Mutations in a minibinder against a GIY-YIG domain-containing protein

Target sequence: MNSGIAQPGKAEPQWYLYLLECQRGTYTGITNNLAKRYQAHCTGKGARYTRANPPIALLGAEPFEDRAAASRAEYQLKQQTPSQKRRWAKQWPIQLDAH

Starting binder, 84 residues: QSSEELYQEVRREAEGEVLNNVNVIRLGIKPSGEISKLYAKNALRPLKYAIKQSKSKKVRRLLKKLFKLYKKELKEKVKKAAQQ

Backbone model:
């Protein structure tokens, strides 16, 4: 799906749509820094939901060219069932050397 | 055996969801950063899941060794941060 095209001159931040497994259910979000955002969720500083419902794992993350594209995809993913969200996440495993 | 060497061995052997959870650990662990006790506790949860999900006895054994090493390293980092 996404090619990860490098921008000339100045690196643009990579945007992601991600899915967290929490103790009770899942959390969907977008970010341009997966490591920082995941760390924030782990410390209770990421969202009200994940403060009350700490993350267990990051299930997957789909890259997007910009925030607007990630935001539109976030809206669509949030309409899906938990089963569909998990199936989507399996298509986008976390890769350390992608950036 | 260092945690880095063990991590690379796990990465070569693990697949699918197990490998994904191993990679998530690396996103959450920063060698130079200060960490809190809450962060350290939550940072290791994906590894506990990887252990439970692994169907390979070899991979499960490697993951358990890695868990013990990372737990020790994170505990030391938390202790060091608390001294400041």
């Amino acid at each position: 799906m996404n090619s990860g095209i490098a921008q000339p001159g100045k690196a643009e931040p990579q945007w992601y749509l991600y899915l967290l497994e929490c103790q009770r259910g899942t959390y969907t979000g977008i970010t341009n820094n997966l490591a920082k955002r995941y760390q924030a969720h782990c410390t209770g500083k990421g969202a009200r939901y994940t403060r009350a419902n700490p993350p267990i794992a990051l299930l997957g993350a789909e890259p997007f060219e910009d925030r607007a594209a990630a935001s539109r995809a976030e809206y669509q993913l949030k309409q899906q069932t938990p089963s569909q969200k998990r199936r989507w996440a399996k298509q986008w495993p976390i890769q350390l050397d992608a950036h | 055996q260092s945690s880095e060497e063990l991590y690379q061995e796990v990465r070569r052997e693990a697949e699918g969801e197990v490998l994904n959870n191993v990679n998530v650990i690396r996103l959450g662990i920063k060698p130079s950063g200060e960490i809190s006790k809450l962060y350290a506790k939550n940072a290791l949860r994906p590894l506990k899941y990887a252990i439970k999900q692994s169907k390979s006895k070899k991979v499960r054994r490697l993951l358990k060794k890695l868990f013990k090493l990372y737990k020790k390293e994170l505990k030391e980092k938390v202790k060091k941060a608390a001294q400041q």

The site on the target combined a helical face, running from L34 to T43 and including T50 and R51, with a strand from I56 to G60. Loops bordered it at G44, P54 and P55, and in the stretch from P93 to D97. All structures and binding effects described here were predicted by computer, and none was measured in a laboratory. The starting binder had no reliable placement on the target and served as the first parent. Mutations always refer to the binder.

The first candidate, P31L/P46S, scored above the start and became the parent. The binder now took a defined position. Its L31, in helix 2, lay against target A35 and K36, while its S46, in helix 3, hydrogen-bonded to target Y38 and the backbone of target I56. Replacing prolines may have steadied the helices, and serine supplied a small hydroxyl able to reach the strand, but the two mutations could not be credited separately.

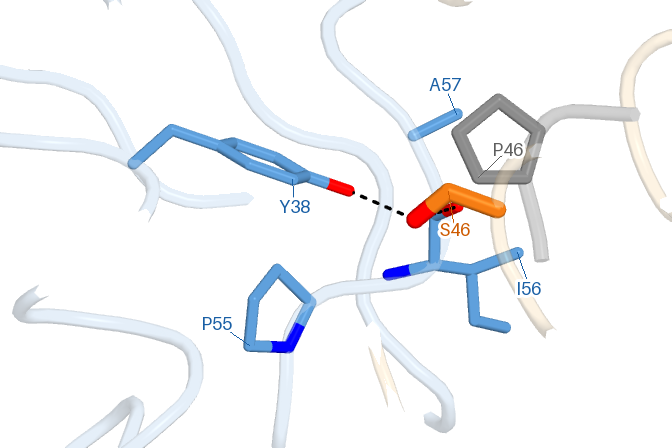
P46S is shown beside target Y38, P55, I56 and A57, with the old side chain gray, the new one orange and target residues blue. Here and below, any dashes link polar atoms that lie close in one sampled model; the text follows the consensus of the predictions, so the two can differ.

L38R, in helix 3, scored below the parent. The leucine had rested on target T43, and with arginine the binder's placement became uncertain. Giving up a nonpolar contact for a flexible, charged side chain may have been more than this particular interface could absorb.

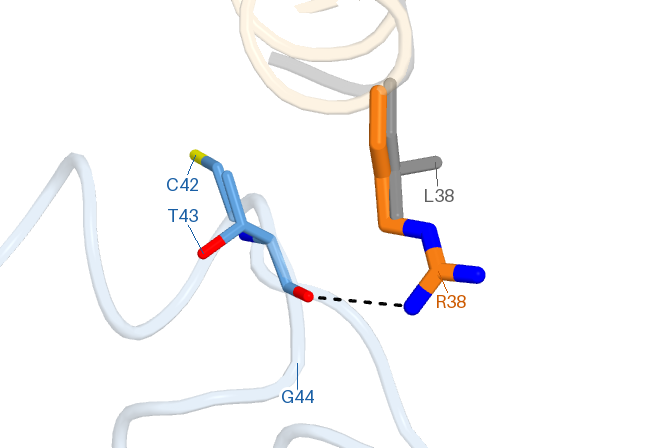
L38R is shown with target C42, T43 and G44.

L38F/Y49V was expected to hurt greatly, and no dependable complex formed. In the parent, binder L38 met target T43 and binder Y49 covered target I56 and A57. A short valine probably could not span the distance to the strand as the tyrosine ring had, although the bulkier phenylalanine may also have contributed.

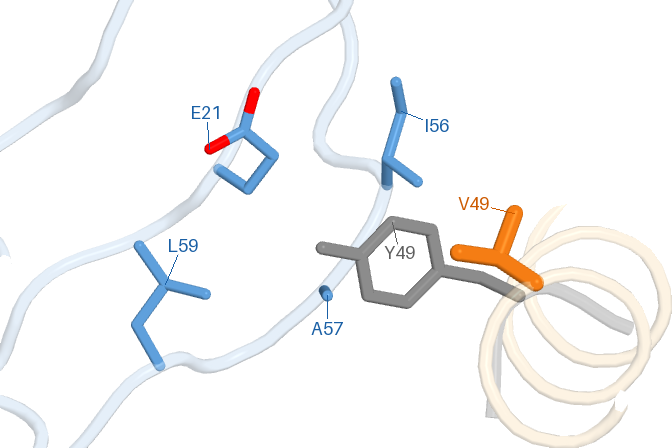
Y49V, laid onto the parent's pose, is shown with target E21, I56, A57 and L59.

With E17D/L31F, the candidate scored far below the parent and lost its defined position. Both mutations were in helix 2, where E17 had only grazed target L58 and L59, and L31 had leaned on target A35 and K36. Aspartate suits helices less well than glutamate, and a rigid ring may have fitted poorly in place of leucine.

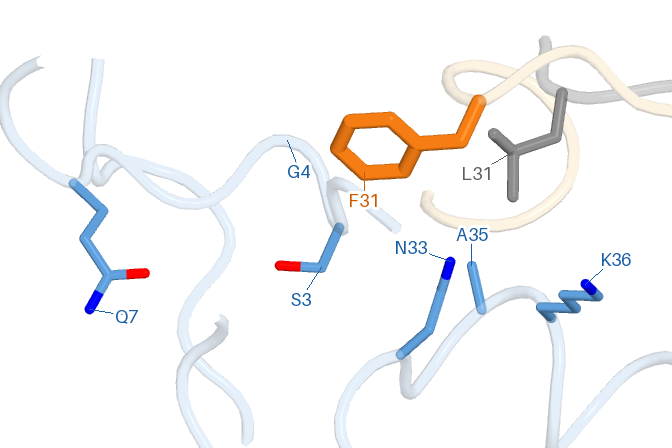
L31F is shown with target N33, A35 and K36, among others.

L27E alone was expected to hurt badly. This helix 2 leucine had made a nonpolar contact with target L96, and the glutamate version could not be placed reliably. The parent, as it then stood, seemed to depend on that leucine pairing, which a carboxylate would replace poorly.

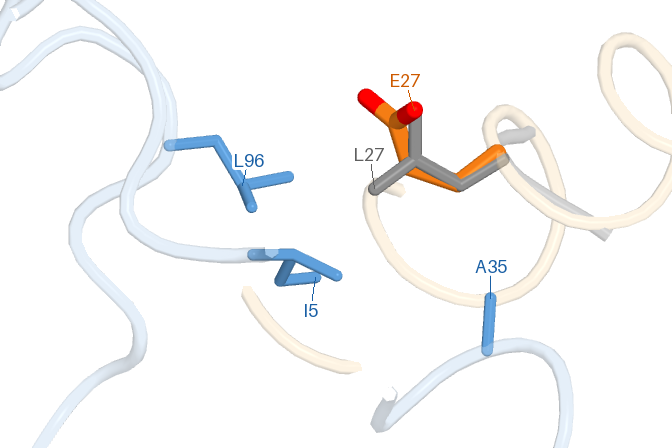
L27E, laid onto the parent's pose, is shown with target I5, A35 and L96.

E17L/S46L also scored far below the parent, with no settled binding position. Binder E17 had little contact to lose at target L58 and L59. Leucine at 46, however, had no hydroxyl for the hydrogen bonds to target Y38 and I56, which made it the likelier cause.

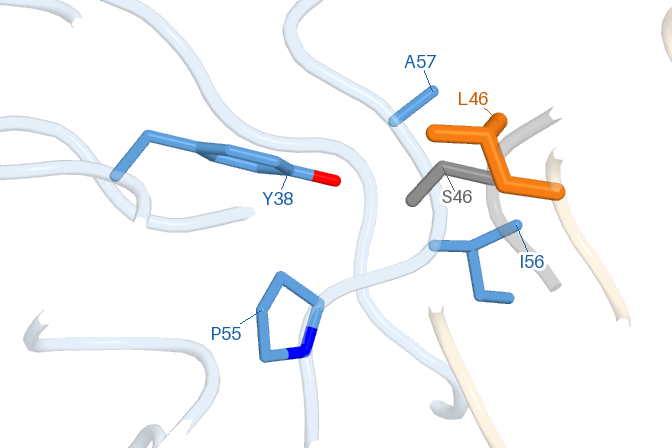
S46L is shown with target Y38, P55, I56 and A57.

The conservative mutation L27M was expected to hurt, and it left the placement in doubt. Methionine is nonpolar too, so hydrophobicity alone apparently did not preserve the contact with target L96. Leucine's branched shape may have mattered in this parent.

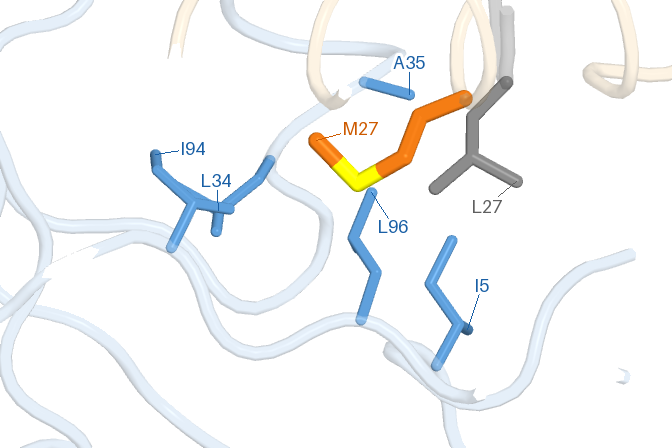
L27M is shown with target I5, L34, A35, I94 and L96.

N21F/L27V scored far below the parent and gave no trustworthy complex. Binder N21, in helix 2, had sat against target A57 and hydrogen-bonded to the backbone of target L58. An amide suits the exposed edge of a strand, and phenylalanine could make no such bond. Valine also shortened the side chain facing target L96, so either mutation could have been responsible.

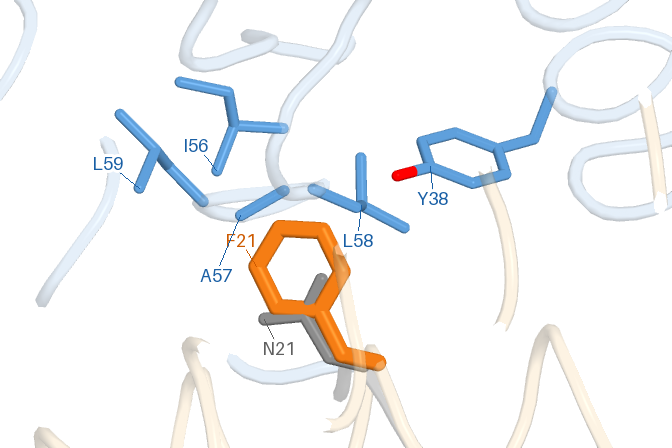
N21F, laid onto the parent's pose, is shown with target Y38 and I56 through L59.

The triple mutation N21S/S32E/Y39L was expected to hurt severely, and the binder again lacked a clear position. Serine may have been too short to keep the bond from binder N21 to target L58. Leucine replaced the helix 3 ring that had lain across target Q39 and C42. Binder S32, in a loop, had made no lasting contact, so contacts said little about its part.

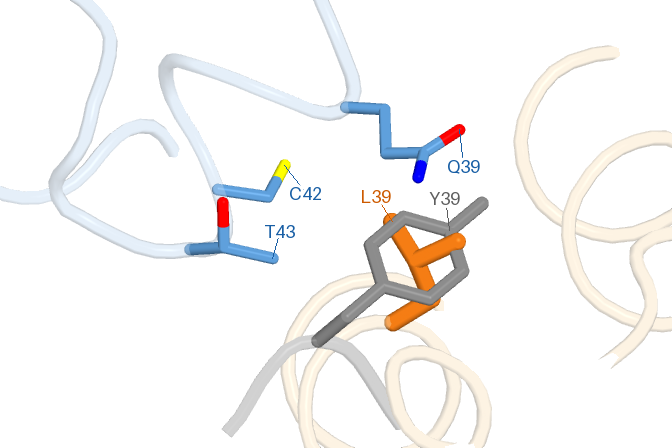
Y39L is shown with target Q39, C42 and T43.

L27W/L38I scored below the parent, with an uncertain placement. It altered the leucines touching target L96 and T43, respectively. Both replacements were nonpolar, suggesting that tryptophan's size or isoleucine's branching near the backbone was the difficulty.

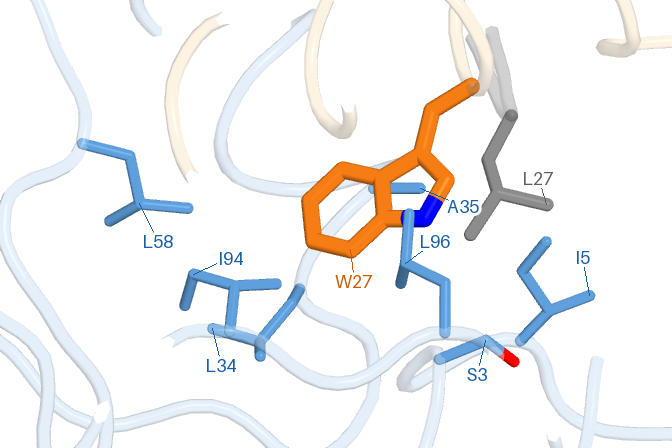
L27W is shown with target L34, A35, L58, I94 and L96, among others.

L38D/S46N was expected to hurt as well, and no reliable complex emerged. Aspartate put a short, charged group where leucine had met target T43. Asparagine can form hydrogen bonds, but it may have been too large to reproduce those of binder S46 with target Y38 and I56.

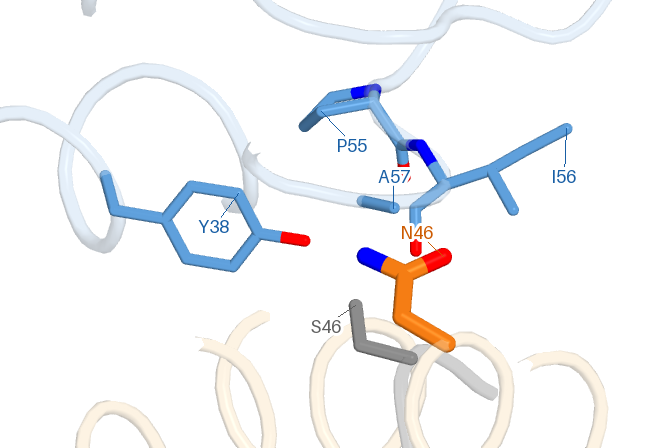
S46N, laid onto the parent's pose, is shown with target Y38, P55, I56 and A57.

N42A, in helix 3, scored far above the parent and was carried forward. The asparagine had touched target C42 and hydrogen-bonded to its backbone. Alanine kept only the touch, while binder R45 gained a hydrogen bond to the backbone of target P55. The smaller, helix-favoring residue may have let helix 3 settle better in this background, though the contacts did not fully explain the size of the gain.

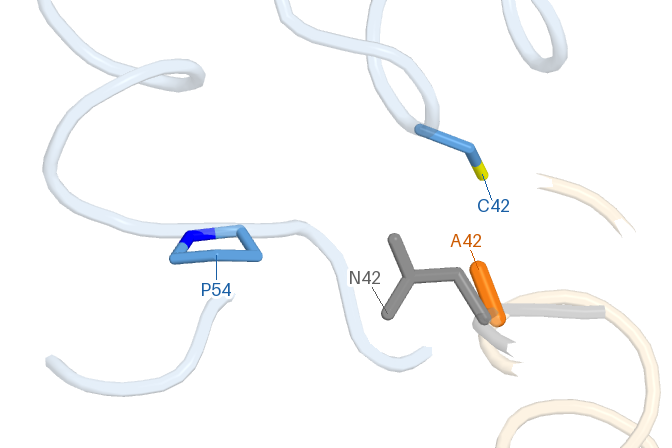
N42A is shown with target C42 and P54.

N23Y/L27E/L38R was expected to help greatly and became the next parent. Binder N23, in helix 2, had touched only target L96, whereas tyrosine covered both I94 and L96, a nonpolar patch suited to a broad ring. Position 27 moved from target L96 to A35. Binder R38 kept the contact with target T43 and added a hydrogen bond to the backbone of target C42. Elsewhere, binder R11 and L19 reached target L96, and binder N20 left target P93 and bonded to the L58 backbone, while binder V24 lost target L58.

L27E and L38R had each scored poorly alone, before A42 was present. One plausible reading was that Y23 took over the nonpolar patch and freed position 27, but no candidate isolated the tyrosine.

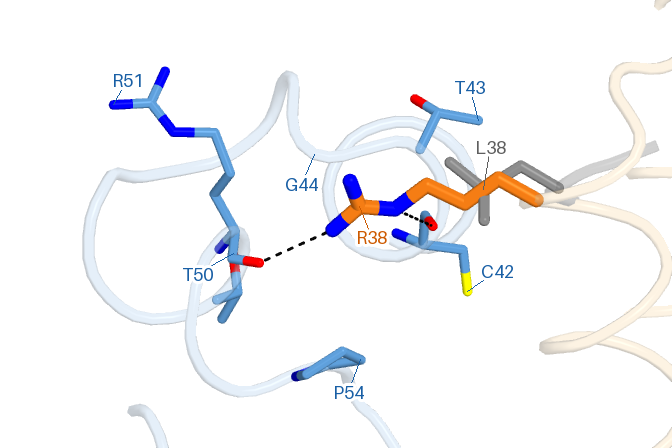
L38R is shown with target C42, T43, G44, T50, R51 and P54.

L19E/N21S/R38N scored far below this new parent. Binder E19 still touched target L96, now placing a charge beside a nonpolar residue. Binder S21 only brushed target A57 and L58, without the backbone bond, and binder N38 barely reached target C42. Binder E17 gained contact with target L59, but binder R11 lost a salt bridge to target D97, R45 lost its bond to target P55, and S46 no longer lay closely against target Y38. The shorter side chains at 21 and 38 probably lacked the necessary reach.

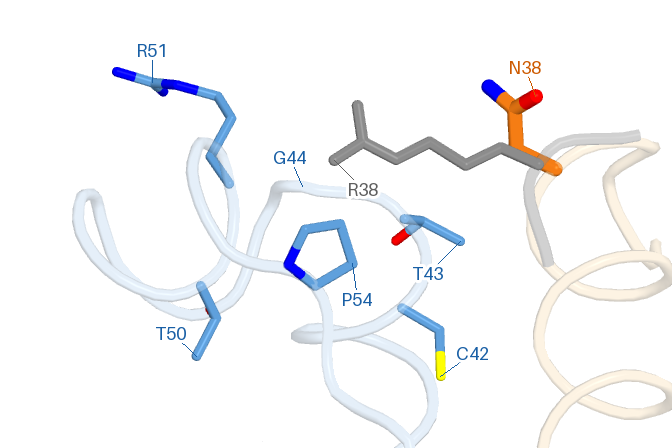
R38N is shown with target C42, T43, G44, T50, R51 and P54.

I25S/E27F/R38K was expected to hurt considerably. Binder I25, in helix 2, had rested against the ring of target Y38, and serine made no lasting contact. Lysine stayed on target T43 but lacked arginine's bond to the C42 backbone. Binder F27 touched target K36 as well as A35, and Y23 reached A35, yet binder V24, L31 and Y39 lost target A35, K36 and C42, respectively. The added contacts apparently did not offset a looser fit along the target helix.

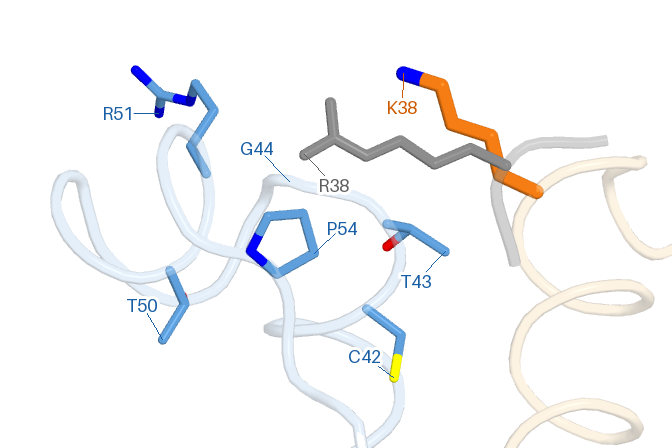
R38K is shown with target C42, T43, G44, T50, R51 and P54.

A14L/Y49L scored far below the parent. At 14, a loop position with no steady contact, leucine only skimmed target L96. At 49, leucine lost the tyrosine's hold on target I56 and A57. Contacts of binder V24, R45 and S46 with target A35, P55 and Y38 also fell away. Together with the earlier valine, this suggested that position 49 needed the length of its ring, though neither replacement was tested alone.

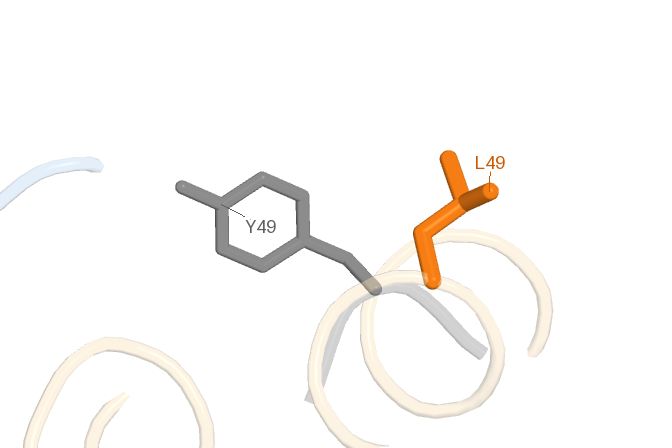
Y49L is shown with the old binder laid onto the new pose and no target residue near enough to draw.

The reversion E27L was expected to hurt. Both side chains touched target A35, but with leucine the binder's L31 lost contact with target K36. Glutamate was therefore preferred in this parent, the opposite of the earlier result. With position 27 no longer facing target L96, a negative charge near K36 may have been more useful, although no salt bridge was seen.

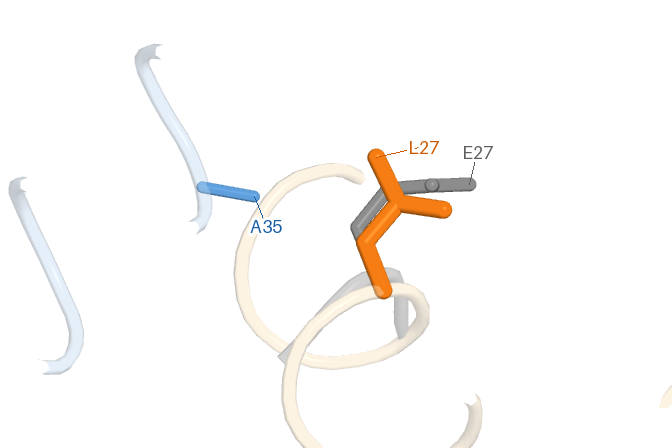
E27L is shown with target A35.

Another reversion, A42N, scored above the parent and was kept. Alanine had simply touched target C42, while asparagine also bonded to its backbone and reached target P54. Binder R38 shifted its hydrogen bond from the target C42 backbone to that of T43 and met G44. Binder N21 gained a bond to the target I56 backbone, and R45 lost its bond to P55. Asparagine may have paid off here because it worked alongside R38, which had been leucine when alanine was favored.

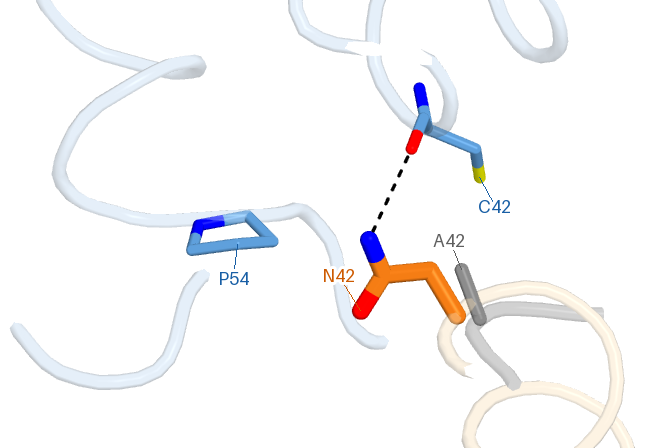
A42N is shown with target C42 and P54.

R11Q/S46E scored far below the parent, and the binder could no longer be placed reliably. Binder R11, in helix 1, had lain against target L96. Binder S46 had nestled against target Y38, bonding to it and to the I56 backbone. A longer, charged glutamate probably did not fit there, consistent with the leucine and asparagine candidates, though R11Q may have added to the loss.

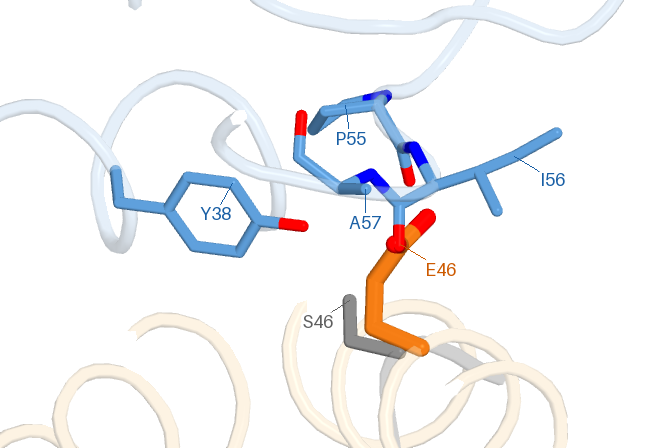
S46E, laid onto the parent's pose, is shown with target Y38, P55, I56 and A57.

The best design overall was the A42N candidate, which differed from the start by N23Y/L27E/P31L/L38R/P46S. It scored far above the start, and its interface was predicted with confidence.

Final binder: QSSEELYQEVRREAEGEVLNNVYVIREGIKLSGEISKRYAKNALRSLKYAIKQSKSKKVRRLLKKLFKLYKKELKEKVKKAAQQ

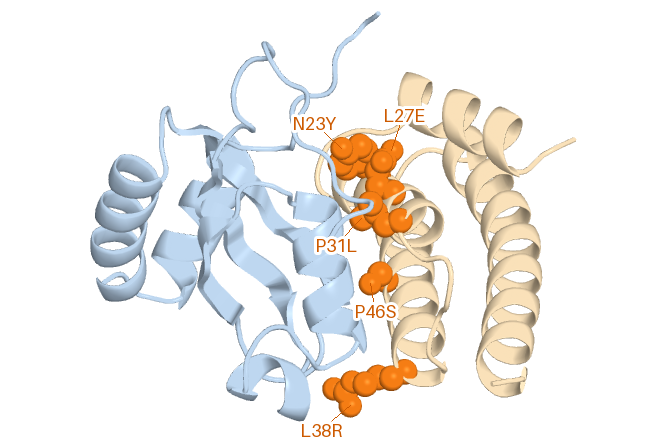
The final complex is shown with the target pale blue, the binder pale orange and side chains that differ from the start as orange spheres.

The predictions favored polar side chains sized to meet the target's exposed backbone. Along the strand, binder N20 bonded to target L58 and the nearby loop residue I94, N21 to I56 and L58, and the small S46 to I56 and the Y38 side chain. Around the end of the target helix, binder N42 bonded to C42, and the long R38 reached T43 and R51.

Around those bonds, the predictions favored rings and nonpolar side chains. Binder Y23 covered target I94 and L96, with L19 and R11 also on L96. Binder Y49 lay over target I56 and A57, and Y39 over Q39 and C42. Binder V24, I25 and L31 lined the helical face at target A35, Y38 and K36, with glutamate preferred to leucine at 27 in the later design.

The predictions argued against enlarging binder S46, replacing N21, or shortening I25, R38 or Y49, although that evidence came from combined mutations. They also argued against treating a result at 27, 38 or 42 as fixed, since the favored side chain at each depended on the rest of the binder.